# Side-chain changes in a minibinder against a Paenibacillus DUF1572 protein

The starting design is an 88-residue helical minibinder that lays its second helix along a DUF1572 family protein from Paenibacillus, with further contacts from its first helix. All structures and outcomes here are computed, not measured.

Target: MKYEFHREWLTKKFEEIRRRLLKAIDQLNEQQLNWVPSASVQSIPSILRHIEDNIMIRVRNSILLEELACDRRSLLEQAHMTKEEAIDLVDRNMLLIINVLNDVSDETLEQLQEVRGKLRSNLDMLHQCAAHYSEHMGQVFYLAKLSLGDSYHTTSV

Starting design: DDDDDDDDDRRRRRRILDMYRDYPKKFRKRFLRYMIELLVFFFGYKVRRILKKYRGDPEGFRREYRRLLRQFRRNLRFVLKLYEEESN

Structure prediction before any mutation:
């Protein structure tokens, strides 16, 4: 396999994102999970939906060639999310990407998708996803820490 | 046939087991159901890929299809065994 190192590295990264997000969400009650800090700051559910939408476009549509679902933009609307829904969203989306890394061919990883007028390989895009979702993971941790204060348990390791 | 039980396939099963054991017990059945869904989805995806790749080569297609089917069956049995154990 031409990209064995990249597949393994990315798999570990997405598993880390999955595990750490679940650990952070597990500490929150439903009110804390759904807390909206201000009109200009995304809530944890908003951040999670943004990650899901990004995966829908960059992975499901662009790599796996699934048709896009009807586009409903409600990222800034107050959308209540139960803890089970948040855990399910994280699991389904991270496990999907991990399976992409294990099951798609080298040729599929080399294929190009267009992103904002530039061509990127699917492998490059998967690295971009790892970086992008890690940024959002940090936003989730910060929000959880603001809600829990001294009660917050770090998710690293 | 050296691709029946290659290192990548064994590594996949080890990864599933590690995630399963680290998962909160109350959500393990849901995790295993989703793993079954993904196994089925990616089996279909891979079959569609080899249909295109081996167009005009029915012997090559049959060989690869049998390989994919054996891997799918092995991985599915593995997950179903965990699911059965979790139900007891």
């Amino acid at each position: 396999m031409k990209y064995e190192f990249h597949r393994e590295w990315l798999t570990k990264k997405f598993e880390e994102i999955r595990r750490r997000l679940l650990k952070a969400i597990d500490q929150l009650n439903e009110q804390q999970l759904n807390w909206v800090p201000s009109a200009s700051v995304q809530s944890i559910p908003s951040i999670l939906r943004h990650i899901e939408d990004n995966i829908m476009i960059r992975v499901r549509n662009s790599i796996l060639l699934e048709e896009l679902a009807c586009d409903r933009r409600s990222l800034l609307e107050q959308a209540h999310m139960t803890k089970e829904e948040a855990i399910d969203l994280v699991d389904r989306n991270m496990l999907l990407i991990i399976n992409v890394l294990n099951d798609v061919s080298d040729e599929t990883l080399e294929q190009l998708q267009e992103v904002r007028g530039k061509l990127r390989s699917n492998l490059d895009m998967l690295h971009q996803c790892a970086a992008h979702y890690s940024e959002h993971m940090g936003q989730v941790f910060y929000l959880a820490k603001l809600s829990l204060g001294d009660s917050y348990h770090t998710t690293s390791v | 046939d050296d691709d029946d039980d290659d290192d990548d396939d064994r590594r996949r099963r080890r990864r599933i087991l590690d995630m399963y054991r680290d998962y909160p017990k109350k959500f393990r059945k849901r995790f295993l159901r989703y793993m079954i869904e993904l196994l089925v989805f990616f089996f279909g995806y891979k079959v569609r890929r080899i249909l295109k790749k081996y167009r005009g080569d029915p012997e090559g297609f049959r060989r690869e299809y049998r390989r994919l089917l054996r891997q799918f069956r092995r991985n599915l049995r593995f997950v179903l065994k965990l699911y059965e154990e979790e139900s007891n």

Binder F31, Y34, M35 and L38 gather around target L95, while binder F41, F42 and Y45 meet target L64. Salt bridges flank this hydrophobic stretch. Each step changes the template, the best design so far, and changed residues always belong to the binder.

## 1. F41->L and F42->E

In helix 2, F41 touches target L64 and E66, and F42 rests against target L64, L96, N99, V100 and D103. Predicted binding is far weaker than the template's, with no reliable placement. A carboxylate among hydrophobic residues and beside target D103 is plausibly costly, though either change could be responsible.

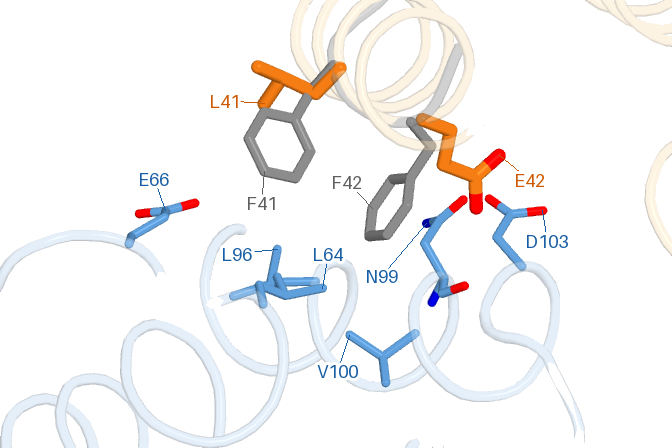
F42->E and F41->L laid onto the earlier pose near target L64, E66 and D103, with old side chains gray, new ones orange and target residues blue. These views use one predicted model apiece and draw its polar contacts as dashes; the discussion ignores those that don't recur across predictions.

## 2. R15->Y and F42->S

R15, in helix 1, touches target T11, while F42 covers the patch around target V100. The computed verdict is a severely impaired binder, without a dependable pose. Serine probably leaves the patch uncovered, but its effect cannot be separated from the tyrosine's.

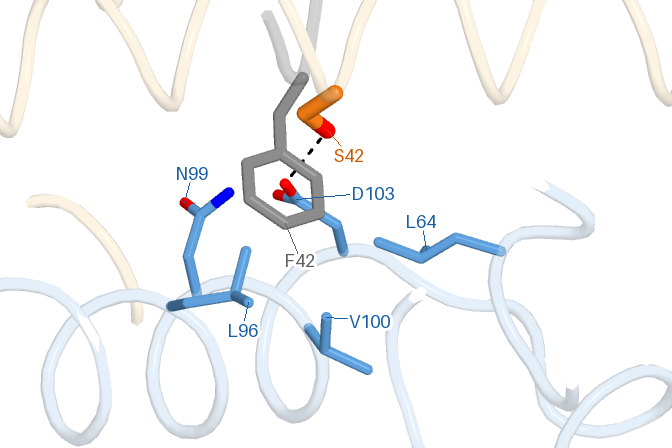
F42->S beside target L64, L96, V100 and D103.

## 3. F42->Y

This change adds only a hydroxyl to the ring facing target L64, L96 and V100. The variant is predicted to perform far worse than the template and finds no convincing pose. The site may lack room or a hydrogen-bond partner for the hydroxyl.

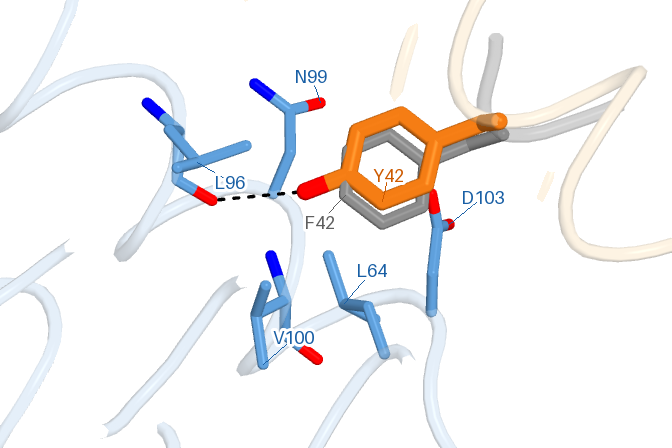
F42->Y beside target L64, L96, N99 and V100.

## 4. R11->I and R30->K

R11, in helix 1, forms a salt bridge with target E8, and R30, in helix 2, lies against target D88. Modelled binding is much weaker, and the placement is uncertain. Isoleucine cannot keep the salt bridge, whereas lysine preserves its position's charge, but neither is tested alone.

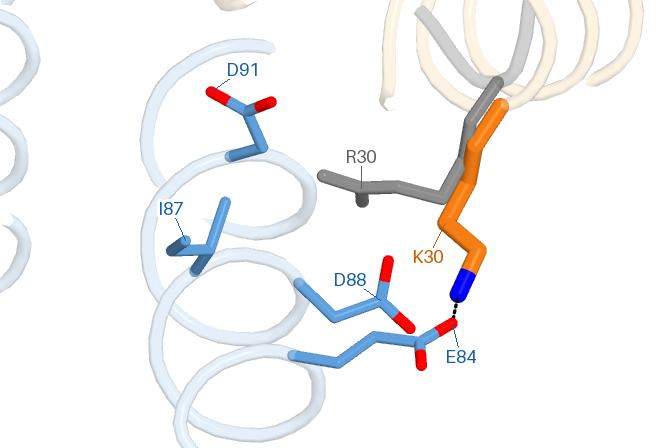
R30->K near target I87, D88 and D91.

## 5. R12->Y and R48->K

R12, in helix 1, pairs with target D103, while R48, in helix 2, makes no lasting contact. The prediction is an improved binder, which becomes the template. Y12 hydrogen-bonds to target N99 and leans against both it and N102. K48 remains uninvolved, so the tyrosine's fit against these amides is the likelier cause.

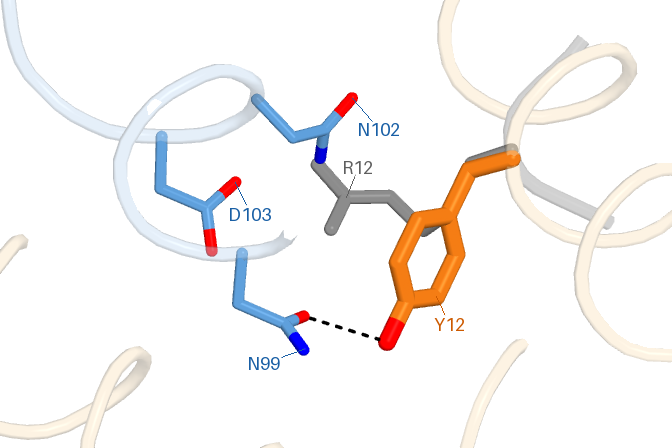
R12->Y beside target N99, N102 and D103.

## 6. F42->L and G44->R

F42 still covers the patch around target V100, while nearby G44 has no persistent contact. This form is predicted to fare far worse than the template, with no trustworthy pose. Leucine's branched shape may fit poorly despite being hydrophobic, or the arginine may disturb the binder.

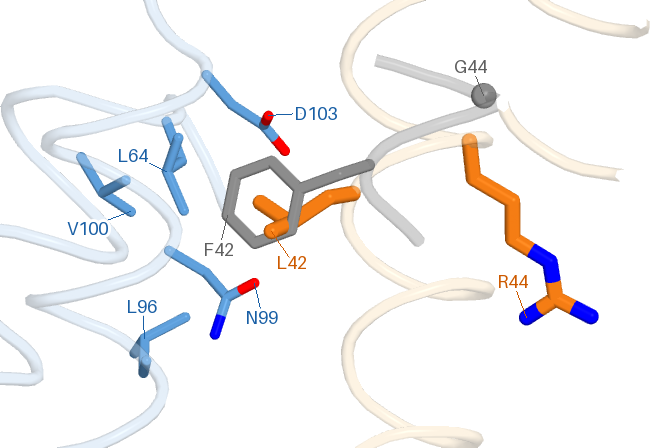
F42->L and G44->R, with target L64, L96, V100 and D103.

## 7. M35->Q and F42->M

M35, in helix 2, touches target L95, and F42 spans the site from target L64 to D103. Predicted binding is stronger, and both changes are kept. Q35 hydrogen-bonds to target N99, as Y12 loses that bond. M42 contacts target V100 and D103, and binder F41 now reaches target L96. Flexible, unbranched methionine may adapt where the other replacements could not, although the glutamine may share the credit.

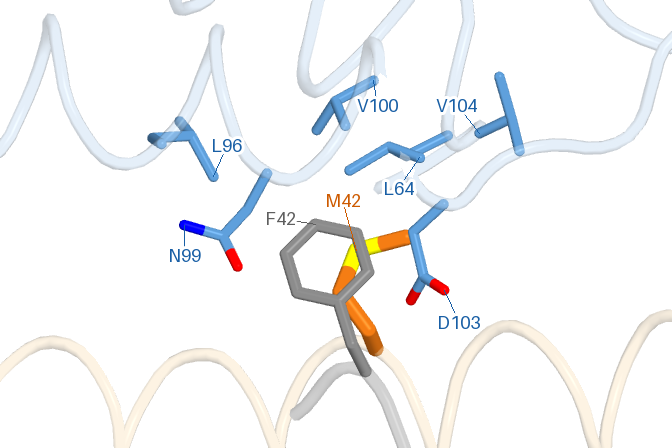
F42->M beside target L96, V100, D103 and V104.

## 8. Y34->I

In the current template, Y34 in helix 2 hydrogen-bonds to target D88 and touches target D91, R92 and L95. The computed verdict is an improved binder, and the change is carried forward. I34 keeps those contacts except the hydrogen bond, while binder R30 gains a salt bridge to target D88. A smaller aliphatic side chain may let the helix settle more comfortably.

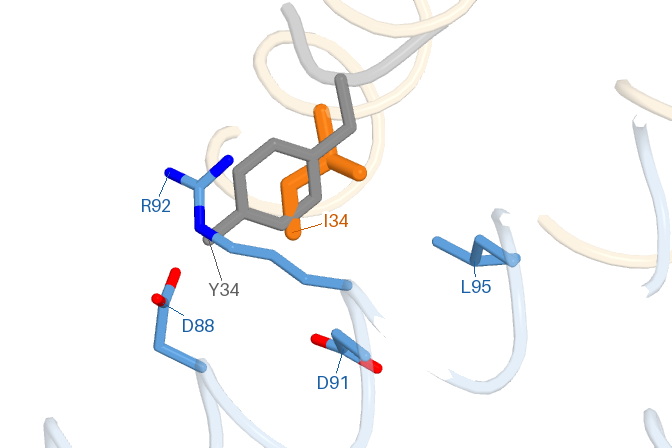
Y34->I among target D88, D91, R92 and L95.

## 9. R13->Q

R13, in helix 1, has no regular partner on the target. The variant is predicted to perform on a par with the template, which is retained. Q13 also makes no lasting contact, suggesting that this charge matters little.

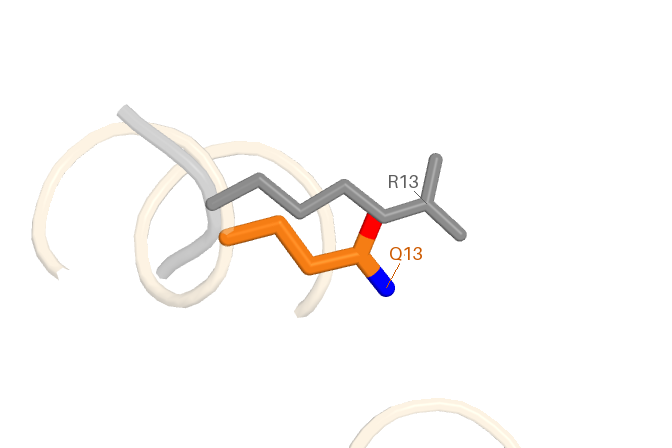
R13->Q, with no target residue close enough to draw.

## 10. R30->M

R30 now touches target I87 and forms its salt bridge with target D88. Modelled binding is about equal, so the template stands. M30 touches both residues without the ionic pairing. A long side chain therefore seems sufficient here, and the salt bridge dispensable.

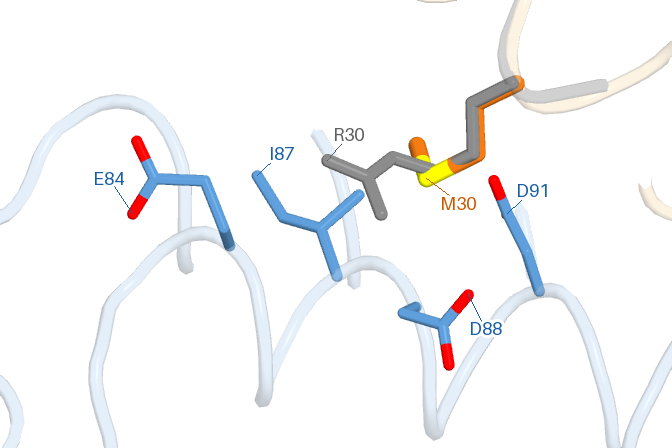
R30->M beside target I87 and D88.

## 11. R21->K, Y23->T, F27->H and E84->K

Y23, in the loop after helix 1, hydrogen-bonds to target R18 and D91 and touches target L22. F27, in helix 2, meets target D26 and I87. Binder R21 (helix 1) and E84 (helix 3) lie outside the interface.

The prediction is an improved binder, and all four changes enter the template. T23 keeps only the bond to target R18, H27 adds a hydrogen bond to target D26, and neither lysine engages the target. Smaller polar residues may suit this charged edge, but no single change can be credited.

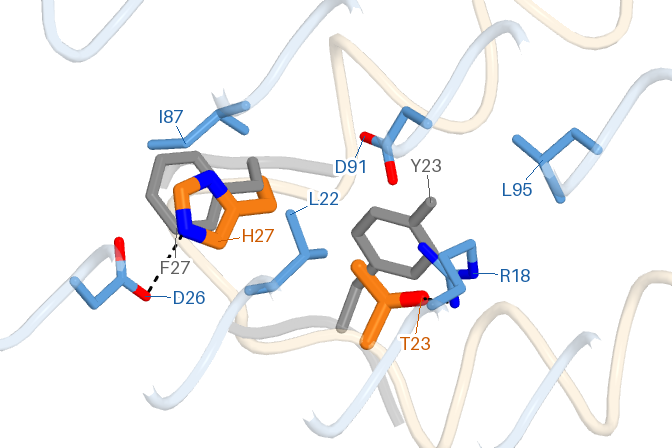
F27->H and Y23->T near target R18, D26, I87 and D91.

## 12. F31->K

F31, in helix 2, sits against target R18 and L95. The variant is predicted to perform worse than the template. K31 gains a salt bridge to target D91 but gives up target L95 and brings its charge close to target R18, while helix 1 loses contacts. The ion pair apparently cannot repay the repulsion and lost hydrophobic cover.

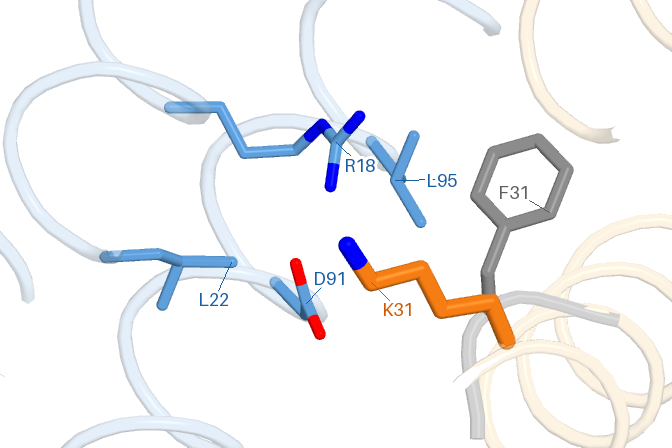
F31->K among target R18, D91 and L95.

## 13. L38->K and R49->E

In helix 2, L38 touches target L95, L96 and N99, while R49 only grazes target S105 and T108. Predicted binding is weaker than the template's. K38 contacts target R92, L95 and L96, and E49 remains marginal. Placing a charge against two leucines is the likelier cost, though the charge reversal at 49 may contribute.

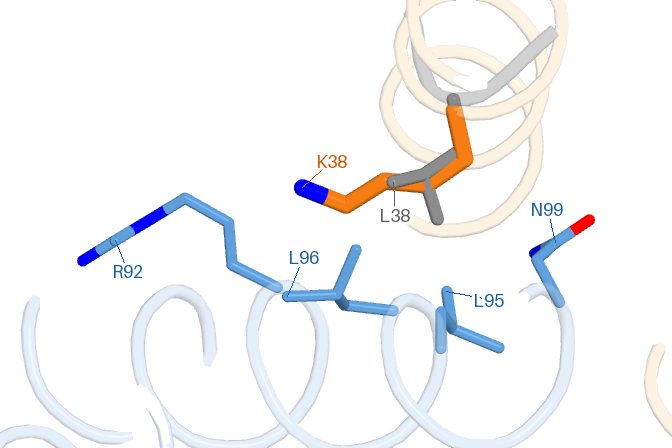
L38->K beside target R92, L95, L96 and N99.

## 14. D22->G and Q35->I

D22, in helix 1, lies near the like charge of target E15, and Q35 hydrogen-bonds to target N99. The computed verdict is an equivalent binder, so neither change is kept. G22 removes the charge, I35 touches target L95, and binder Y12 resumes bonding to target N99. That substitution of partners may explain the even result.

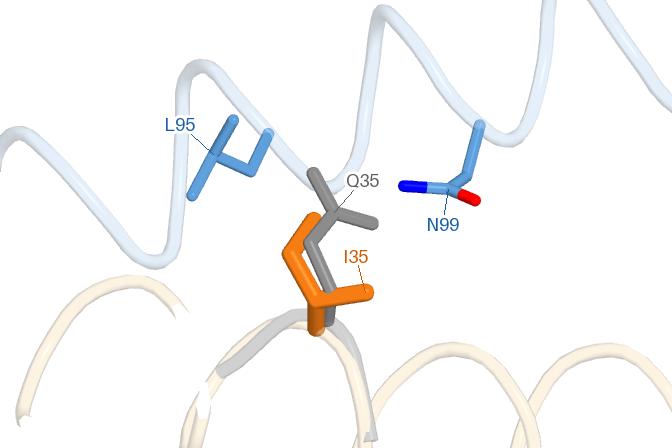
Q35->I beside target L95 and N99.

## 15. R15->T, F31->L, F41->W and Y45->A

R15 now hydrogen-bonds to target N102, and F31 touches target R18 and L95. Further along helix 2, F41 meets target L64, E66 and L96, and Y45 covers target L64 and V104.

This form is predicted to fare far worse than the template. T15 keeps the hydrogen bond and W41 keeps its partners, but L31 loses target R18 and A45 loses contact altogether. Shrinking these two aromatic residues is a plausible cause, although the four changes are confounded.

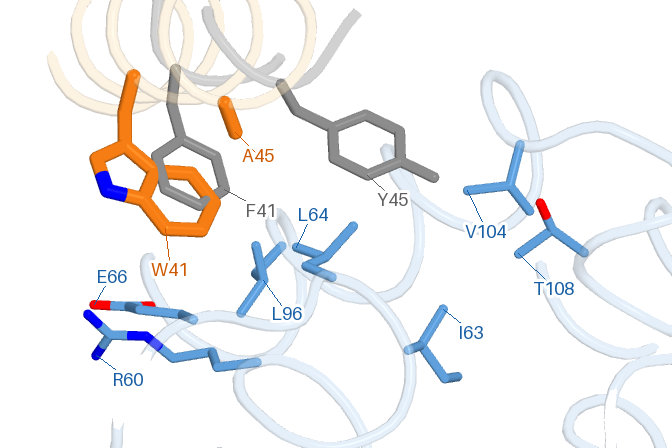
F41->W and Y45->A near target L64, E66, L96 and V104.

## 16. M19->H and I34->Y

M19, in helix 1, touches target E15, L95 and I98, while I34 meets target D91, R92 and L95. Modelled binding is much weaker than the template's. H19 hydrogen-bonds to target E15 but abandons both hydrophobic partners. Y34 touches the same residues as isoleucine, yet is the less favored choice in step 8, so both changes probably contribute.

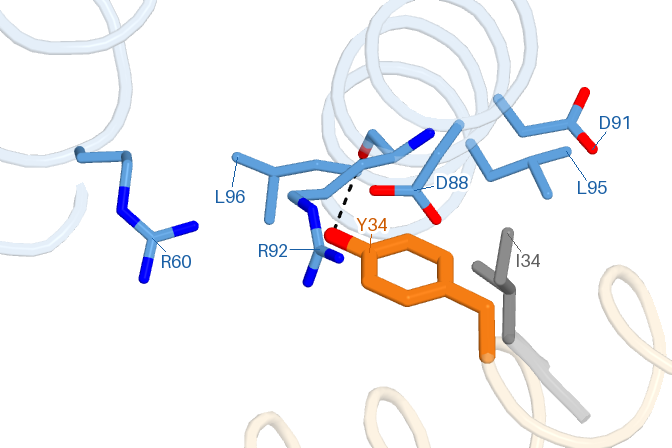
I34->Y among target D88, D91, R92 and L95.

## What the predictions favor

The best design is the template from step 11, predicted to bind far better than the start and with a confidently modelled interface. It carries R12->Y, R21->K, Y23->T, F27->H, Y34->I, M35->Q, F42->M, R48->K and E84->K.

Final design: DDDDDDDDDRRYRRRILDMYKDTPKKHRKRFLRIQIELLVFMFGYKVKRILKKYRGDPEGFRREYRRLLRQFRRNLRFVLKLYKEESN

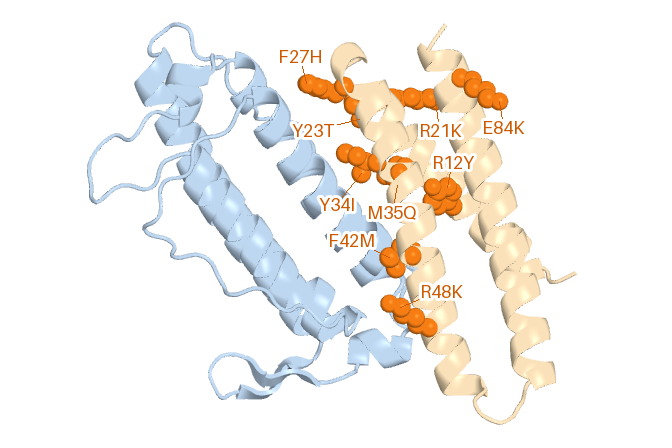
The final complex, with the target pale blue, the binder pale orange and side chains that differ from the start as orange spheres.

The predictions favor hydrophobic cover for target L95 and L96, supplied by binder M19, F31, I34 and L38, with isoleucine preferred to tyrosine at 34. Binder F41 and Y45 extend this cover to target L64 and V104. Position 42, facing target V100, appears especially selective: phenylalanine and methionine are accommodated, tyrosine is strongly disfavored, and glutamate, serine and leucine occur only in much poorer paired changes.

Around this core, the favored design places polar partners: binder T23 at target R18, H27 at target D26, and Q35 at target N99, with salt bridges from binder K26, E37 and K46 to target D26, R92 and D103. Binder positions 13 and 30 tolerate glutamine and methionine, respectively. The predictions caution against lysine at 31 and, less directly, against charge at 38, a polar ring at 19 or a small side chain at 45. A new salt bridge or hydrogen bond seems a poor exchange for hydrophobic contact with this target.